Scientist: The target is autoinducer 2-degrading protein LsrG, from Alphaproteobacteria: MFVVTVEVVLKEDVIEELRSAFLAMDKASAEEAGCIKYVSSADVHDPRIIRIYEEWESMDALTLHFKTPHMTEFQKVFASVEASSMQAKVYEISRELPFPN

The starting minibinder is: MKSYKEEARELIEELEEYLEENGDKIKLSDLISFSEDFFLLIYEMSKSGEISYEEFIEVLNLDSDNARELLEKMIKRLKKIIE

Predicted structure:
Amino acid sequence: MFVVTVEVVLKEDVIEELRSAFLAMDKASAEEAGCIKYVSSADVHDPRIIRIYEEWESMDALTLHFKTPHMTEFQKVFASVEASSMQAKVYEISRELPFPN
Amino acid sequence: MKSYKEEARELIEELEEYLEENGDKIKLSDLISFSEDFFLLIYEMSKSGEISYEEFIEVLNLDSDNARELLEKMIKRLKKIIE
Repeated sequence: MFVVTVEVVLKEDVIEELRSAFLAMDKASAEEAGCIKYVSSADVHDPRIIRIYEEWESMDALTLHFKTPHMTEFQKVFASVEASSMQAKVYEISRELPFPN
Repeated sequence: MKSYKEEARELIEELEEYLEENGDKIKLSDLISFSEDFFLLIYEMSKSGEISYEEFIEVLNLDSDNARELLEKMIKRLKKIIE
């Protein structure tokens, strides 16, 4: 199992204009084979910061995700949007531990 | 069919041209597209054995507080891989 975390910082606060695109992407991605979880969130303090939390069964599933039609449509929405930064990290998960009581 | 080293050289050229043309005005769509192309290429190189799994993991994690620097890191890592 792999966890992917993405943090994007936009140059401008345009999240209201992008909200529907994020909702459509999250829904379509969650339906992909090998996708365990796919959730976009806005930072509660800075509306320019968007975080995407992803869980994938395999790296191969992640490579197929990048080739989907909904990924292509998603990218088109951002053709005029400038980013200050992006951080993307992949974690290979050995096991999930129970939450301590 | 191109070799993975030739694909890497082409991606380096595309990144260098993009940075020259755009300066600090990095579009999110382009940042996403380059990040996907980078990941796909290094993953295929790892599967083929051209880089080790450890090398793949080392180059996979891109973090920067600056979008331009992120693209510059991709260039540096690709150049090191094809040395």

Colleague: Every structure and binding outcome here is computed, not measured.

Scientist: With Y4N in the binder's first helix, is the target predicted to be held more firmly?

Colleague: No, about as firmly, so the starting design remains the baseline. Neither tyrosine nor asparagine makes steady contact with the target. Elsewhere, binder K27 settles against target E82, while binder K47 loses its salt bridge to target D60.

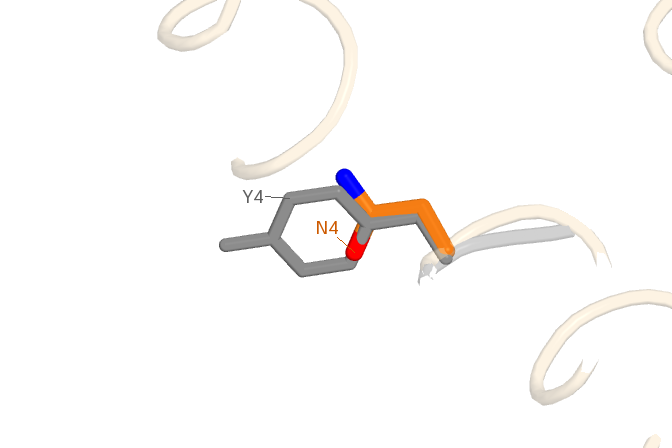
Y4N, with no target residue near enough to draw; close-ups show old side chains in gray, new ones in orange and target residues in blue. In every panel, a dashed line is a polar contact in that particular model; a bond that most other predictions lack is treated as absent in the text.

Scientist: Do K27Q, L40I and Y53H together weaken or strengthen predicted binding?

Colleague: Neither, and the baseline stays. Binder loop residue 27 trades a salt bridge with target E82 for contact with S80 and a hydrogen bond to V81's backbone. In the second helix, I40 keeps target F66 but loses T63. In the third, H53 drops the hydrogen bond to target E92. Gains and losses may offset each other.

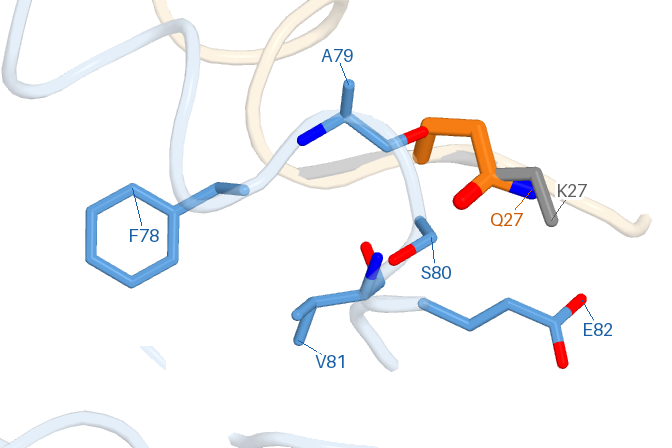
K27Q beside target residues F78 to E82.

Scientist: Is the variant with S35M, Y43Q and D65L worth pursuing?

Colleague: No, it is predicted to bind worse. In the binder's second helix, M35 reaches target M86, which serine only grazed. Q43 stays against target M59 and T63, hydrogen bonding to both, but loses tyrosine's bond to D60. Loop residue 65 remains peripheral. Losing the aromatic ring could matter, but no single change can be blamed.

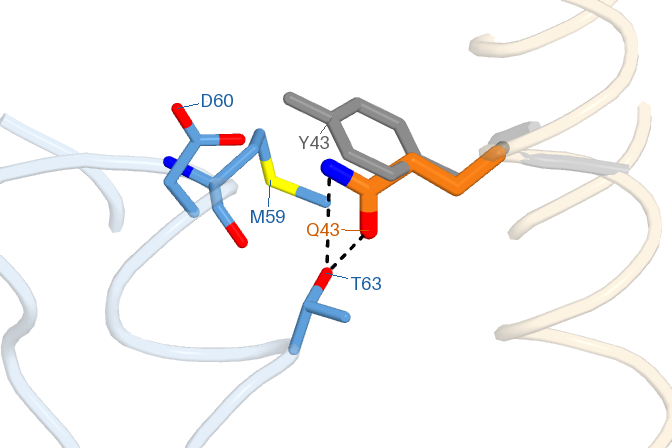
Y43Q with target M59, D60 and T63.

Scientist: True or false: L60M, D63R and L70I would favor binding in the model.

Colleague: False; they disfavor it, and the pose shifts. Binder residue 60 loses target V90, and residue 70 loses M86. Binder D63 had a salt bridge with target K89, whereas arginine carries the same charge as that lysine and only skims S84 and S85. The binder's loop at 24 to 26 also loses contacts. Any of these could contribute.

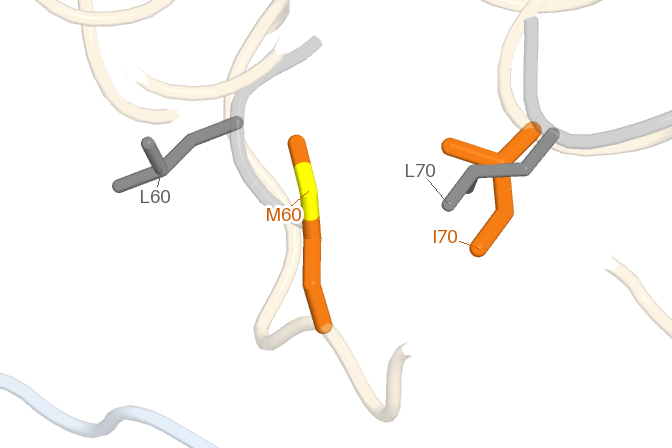
L60M and L70I, with the old binder overlaid on the new pose and no target residue near enough to draw.

Scientist: Is S64L expected to make the binder stick better?

Colleague: No, worse. This binder loop serine lightly brushes target residues 85 to 87. Leucine's version makes a backbone hydrogen bond to Q87, but the greasy side chain finds nothing to nestle against, and binder K25 loses target E82. These contacts don't clearly explain the decline.

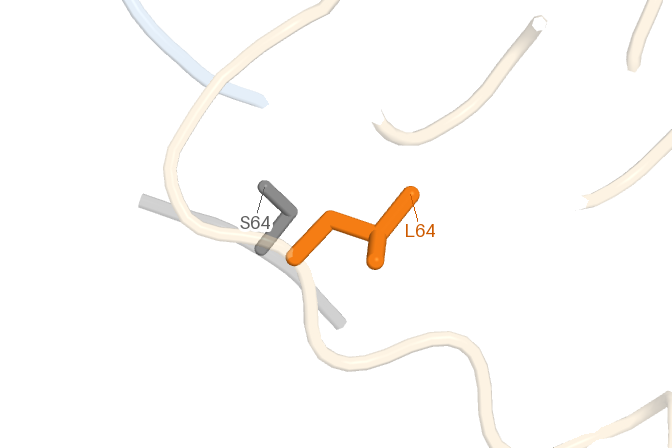
S64L, with no target residue close enough to show.

Scientist: Does K25R bind more tightly than the baseline in the predictions?

Colleague: No, just as tightly, so it isn't kept. Lysine in this binder loop already rests against target E82, and arginine adds a salt bridge. Exposed charge pairs often yield little because water competes for them, which may apply here.

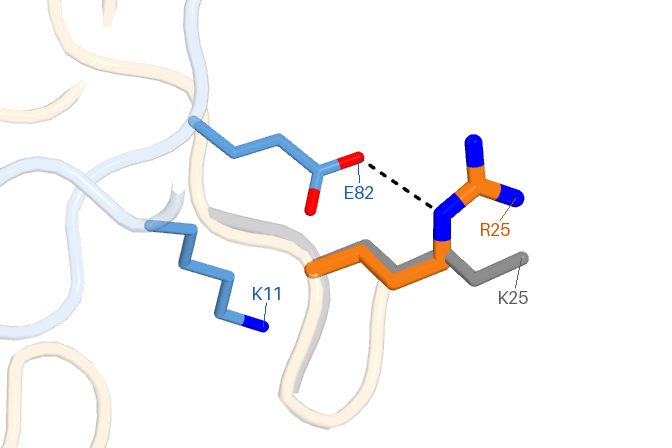
K25R near target K11 and E82.

Scientist: With E36M, would the modelled grip be firmer?

Colleague: No, about the same. In the binder's second helix, glutamate lies against target F66 and M71 and hydrogen bonds to Q75. Methionine touches all three without that bond. Its nonpolar character suits F66 and M71, perhaps compensating, though binder D63 also loses its salt bridge to target K89.

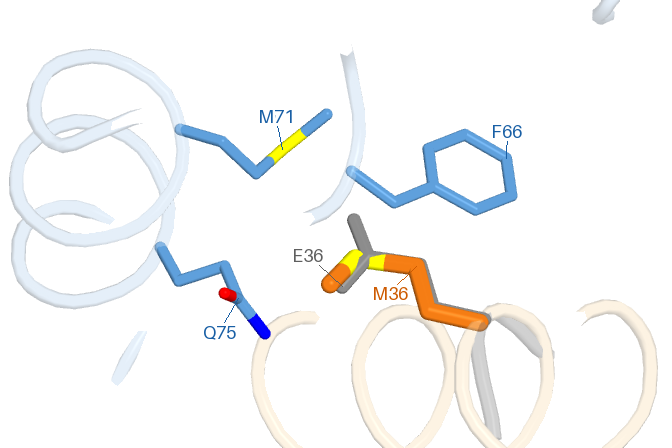
E36M with target F66, M71 and Q75.

Scientist: Does L31A weaken or strengthen predicted binding?

Colleague: It weakens it greatly. Leucine in the binder's second helix presses against target M86, which alanine hardly reaches. The binder's loop at 24 to 26 also loses its contacts with target K11, E82 and A83. I infer that leucine's bulk both covers the methionine and helps seat that loop.

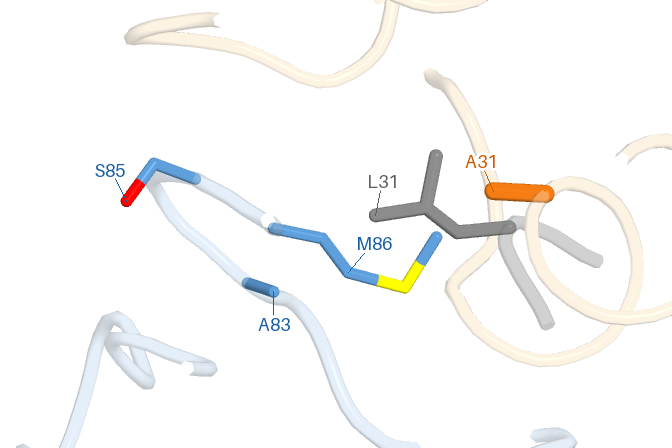
L31A beside target A83, S85 and M86.

Scientist: Is combining K25R, E36N and N66S worthwhile?

Colleague: Yes, it is predicted to bind better and becomes the baseline. Binder R25 adds the salt bridge to target E82. N36 keeps target F66 but gives up M71 and Q75, while loop residue 66 still only skims target S84 and S85. Binder D63 gains a hydrogen bond to target Q87. K25R alone made no difference, and the contacts don't reveal what produces the gain.

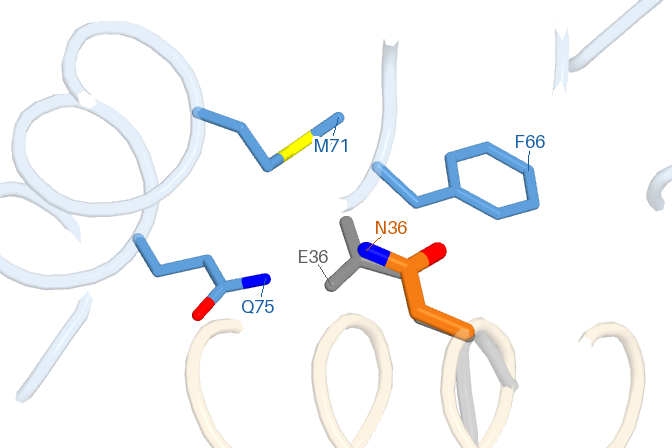
E36N with target F66, M71 and Q75.

Scientist: True or false: S33A would favor binding over this new baseline.

Colleague: False; predicted binding is unaffected, so serine stays. Both residues only graze target Q75 from the binder's second helix, suggesting the hydroxyl contributes little.

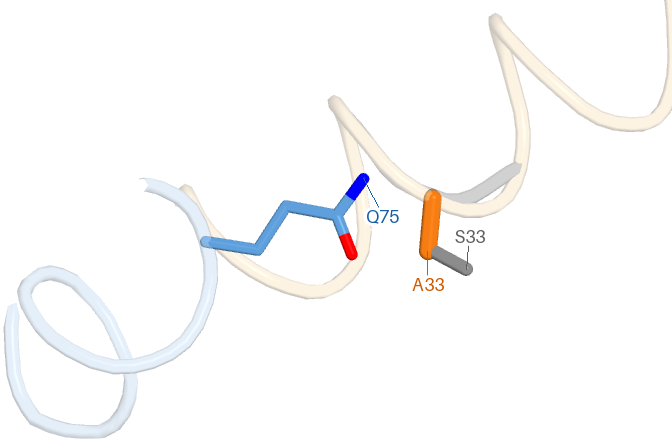
S33A near target Q75.

Scientist: Do L31N, F56S and D65H make the binder stick better?

Colleague: No, predicted binding is far worse, and no reliable bound arrangement emerges. In the baseline, binder L31 covers target M86, F56 in the third helix covers target M59, and D65 is peripheral. Replacing both nonpolar side chains with smaller polar ones plausibly removes important packing. That fits L31A, though these changes aren't separated.

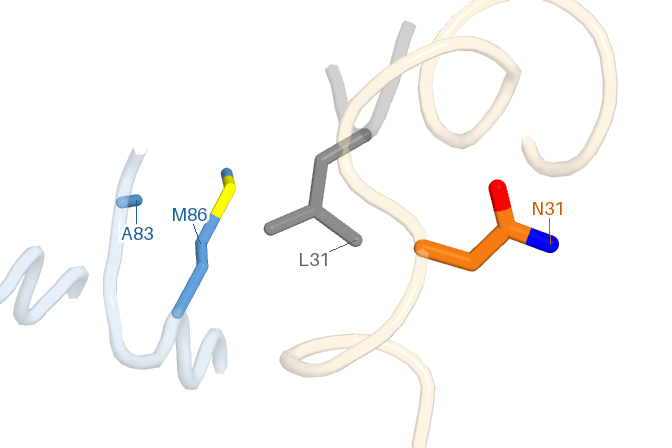
L31N with target A83 and M86.

Scientist: Is L28F computed to bind more tightly than the baseline?

Colleague: Yes, and it is carried forward. In the binder's second helix, leucine contacts target V8, F78, V81 and A83. Phenylalanine contacts V8, L10, F74 and F78, keeping the backbone hydrogen bond to V81. Binder I32 also gains target F74. The ring seems to fill this hydrophobic pocket better, outweighing the loss of binder R25's salt bridge and binder S29's hydrogen bonds to target F78.

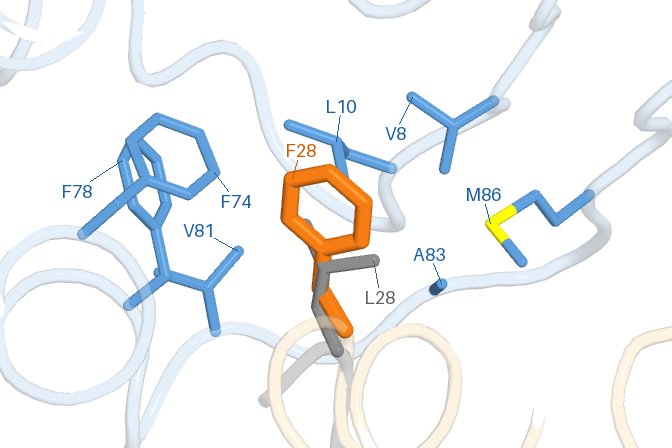
L28F among target V8, L10, F74, F78, V81, A83 and M86.

Scientist: With Y43K, would the predicted hold be firmer?

Colleague: No, about as firm, so tyrosine stays. Lysine still lies along target M59 and T63, and replaces the hydrogen bond to D60 with a salt bridge. A long side chain with a tip that engages D60 seems sufficient, so the ring itself appears dispensable.

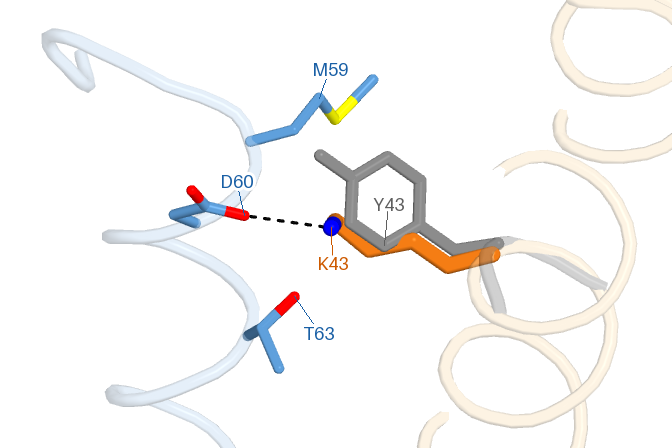
Y43K with target M59, D60 and T63.

Scientist: Does N61G weaken or strengthen modelled binding?

Colleague: Neither, and it isn't adopted. By this stage the binder's loop asparagine only brushes target A88 and K89. Glycine makes no steady contact, but there is little to lose.

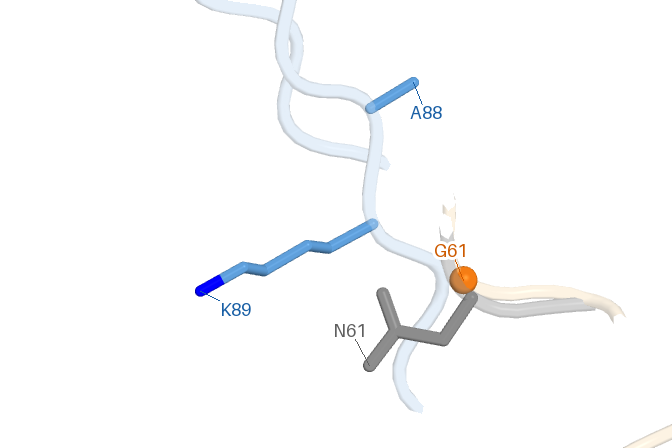
N61G near target A88 and K89.

Scientist: Is F28I worth pursuing?

Colleague: No, it is predicted to bind far worse. Isoleucine touches target V8, L10, F78, V81 and A83 but misses F74. Binder R25 regains its salt bridge and binder S29 its backbone bond to target F78, without rescuing the design. Leucine also missed F74, so the ring's reach probably matters. Isoleucine's branching near the backbone may fit poorly too.

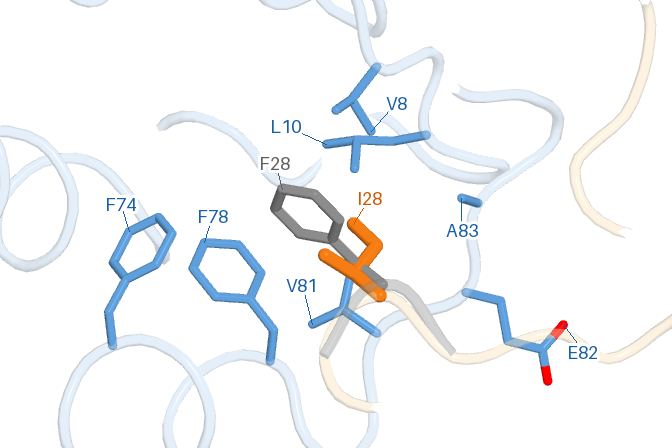
F28I among target V8, L10, F74, F78, V81, E82 and A83.

Scientist: True or false: S29G would favor predicted binding.

Colleague: True, and it becomes the baseline. Binder S29, next to F28, rests against target Q75. Glycine gives that up but restores the backbone hydrogen bond to target F78, and binder K27 gains target A79. Removing the side chain may let the backbones approach while the ring stays in its pocket.

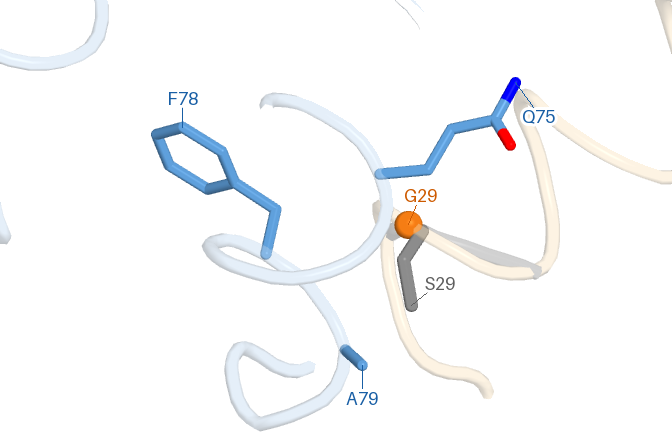
S29G beside target Q75, F78 and A79.

Scientist: Is D65G expected to make the binder stick better?

Colleague: No, it stays roughly level, and aspartate remains. Either residue in this binder loop only skims target S85, so the charge seems to matter little.

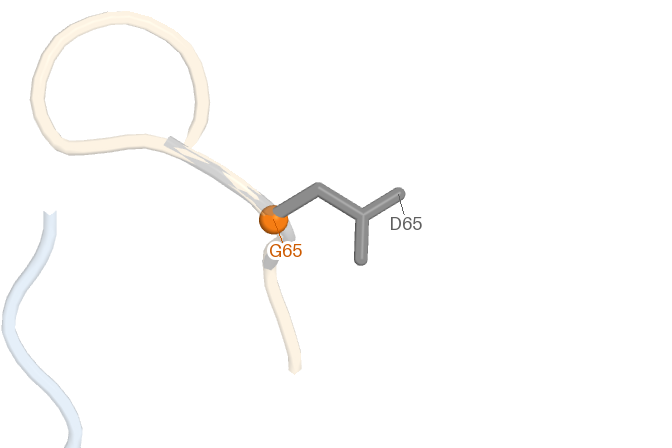
D65G, with no target residue near enough to draw.

Scientist: Does L40I bind more tightly in the predictions?

Colleague: No, just as tightly, so leucine stays. Isoleucine keeps target F66 and K67 but loses T63, while binder Y43 gains contact with target D60. Either nonpolar shape appears to serve against this target helix.

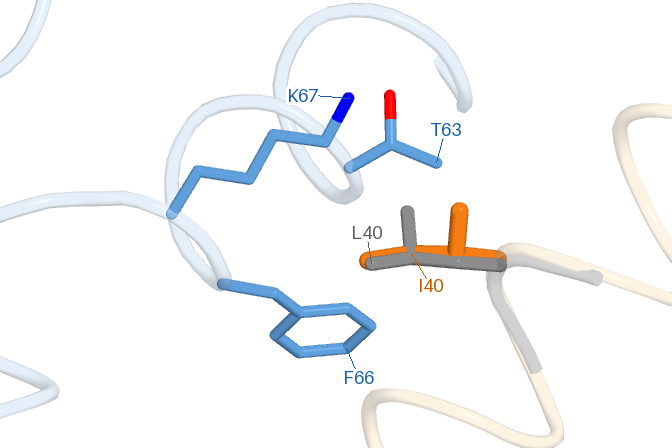
L40I with target T63, F66 and K67.

Scientist: Which design comes out best overall?

Colleague: The one carrying K25R, L28F, S29G, E36N and N66S. It is predicted to bind far better than the start, with a confidently modelled interface. Its sequence is: MKSYKEEARELIEELEEYLEENGDRIKFGDLISFSNDFFLLIYEMSKSGEISYEEFIEVLNLDSDSARELLEKMIKRLKKIIE

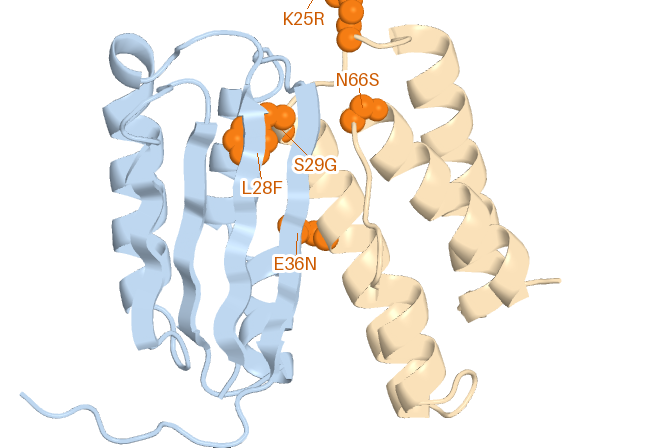
The final complex, with the target pale blue, the binder pale orange and side chains that differ from the start as orange spheres.

Scientist: So what does this target want from a binder?

Colleague: The predictions favor an aromatic ring at binder position 28, filling the pocket of target V8, L10, F74 and F78, and a bulky nonpolar residue at 31, against target M86. Beside that ring, they favor glycine at 29. Backbone hydrogen bonds from binder residues 26, 28 and 29 to target A83, V81 and F78 support this region, with R25 and K27 next to target E82.

Binder F39, L40 and F56 cover the target's helical face around M59, L62, T63 and F66, while I32 meets target F74 and L70 meets M86, though of these only position 40 is changed alone. It accepts leucine or isoleucine. Position 43 accepts tyrosine or lysine, each reaching target D60, while 4, 33, 61 and 65 tolerate the substitutions tried singly.

The predictions argue against isoleucine at 28, shrinking L31 and leucine at 64. Making 31 and 56 polar, or changing 60, 63 and 70 together, also looks risky. An extra surface salt bridge alone brings no predicted gain, whereas the fit of nonpolar side chains around target F74 and M86 appears to matter greatly.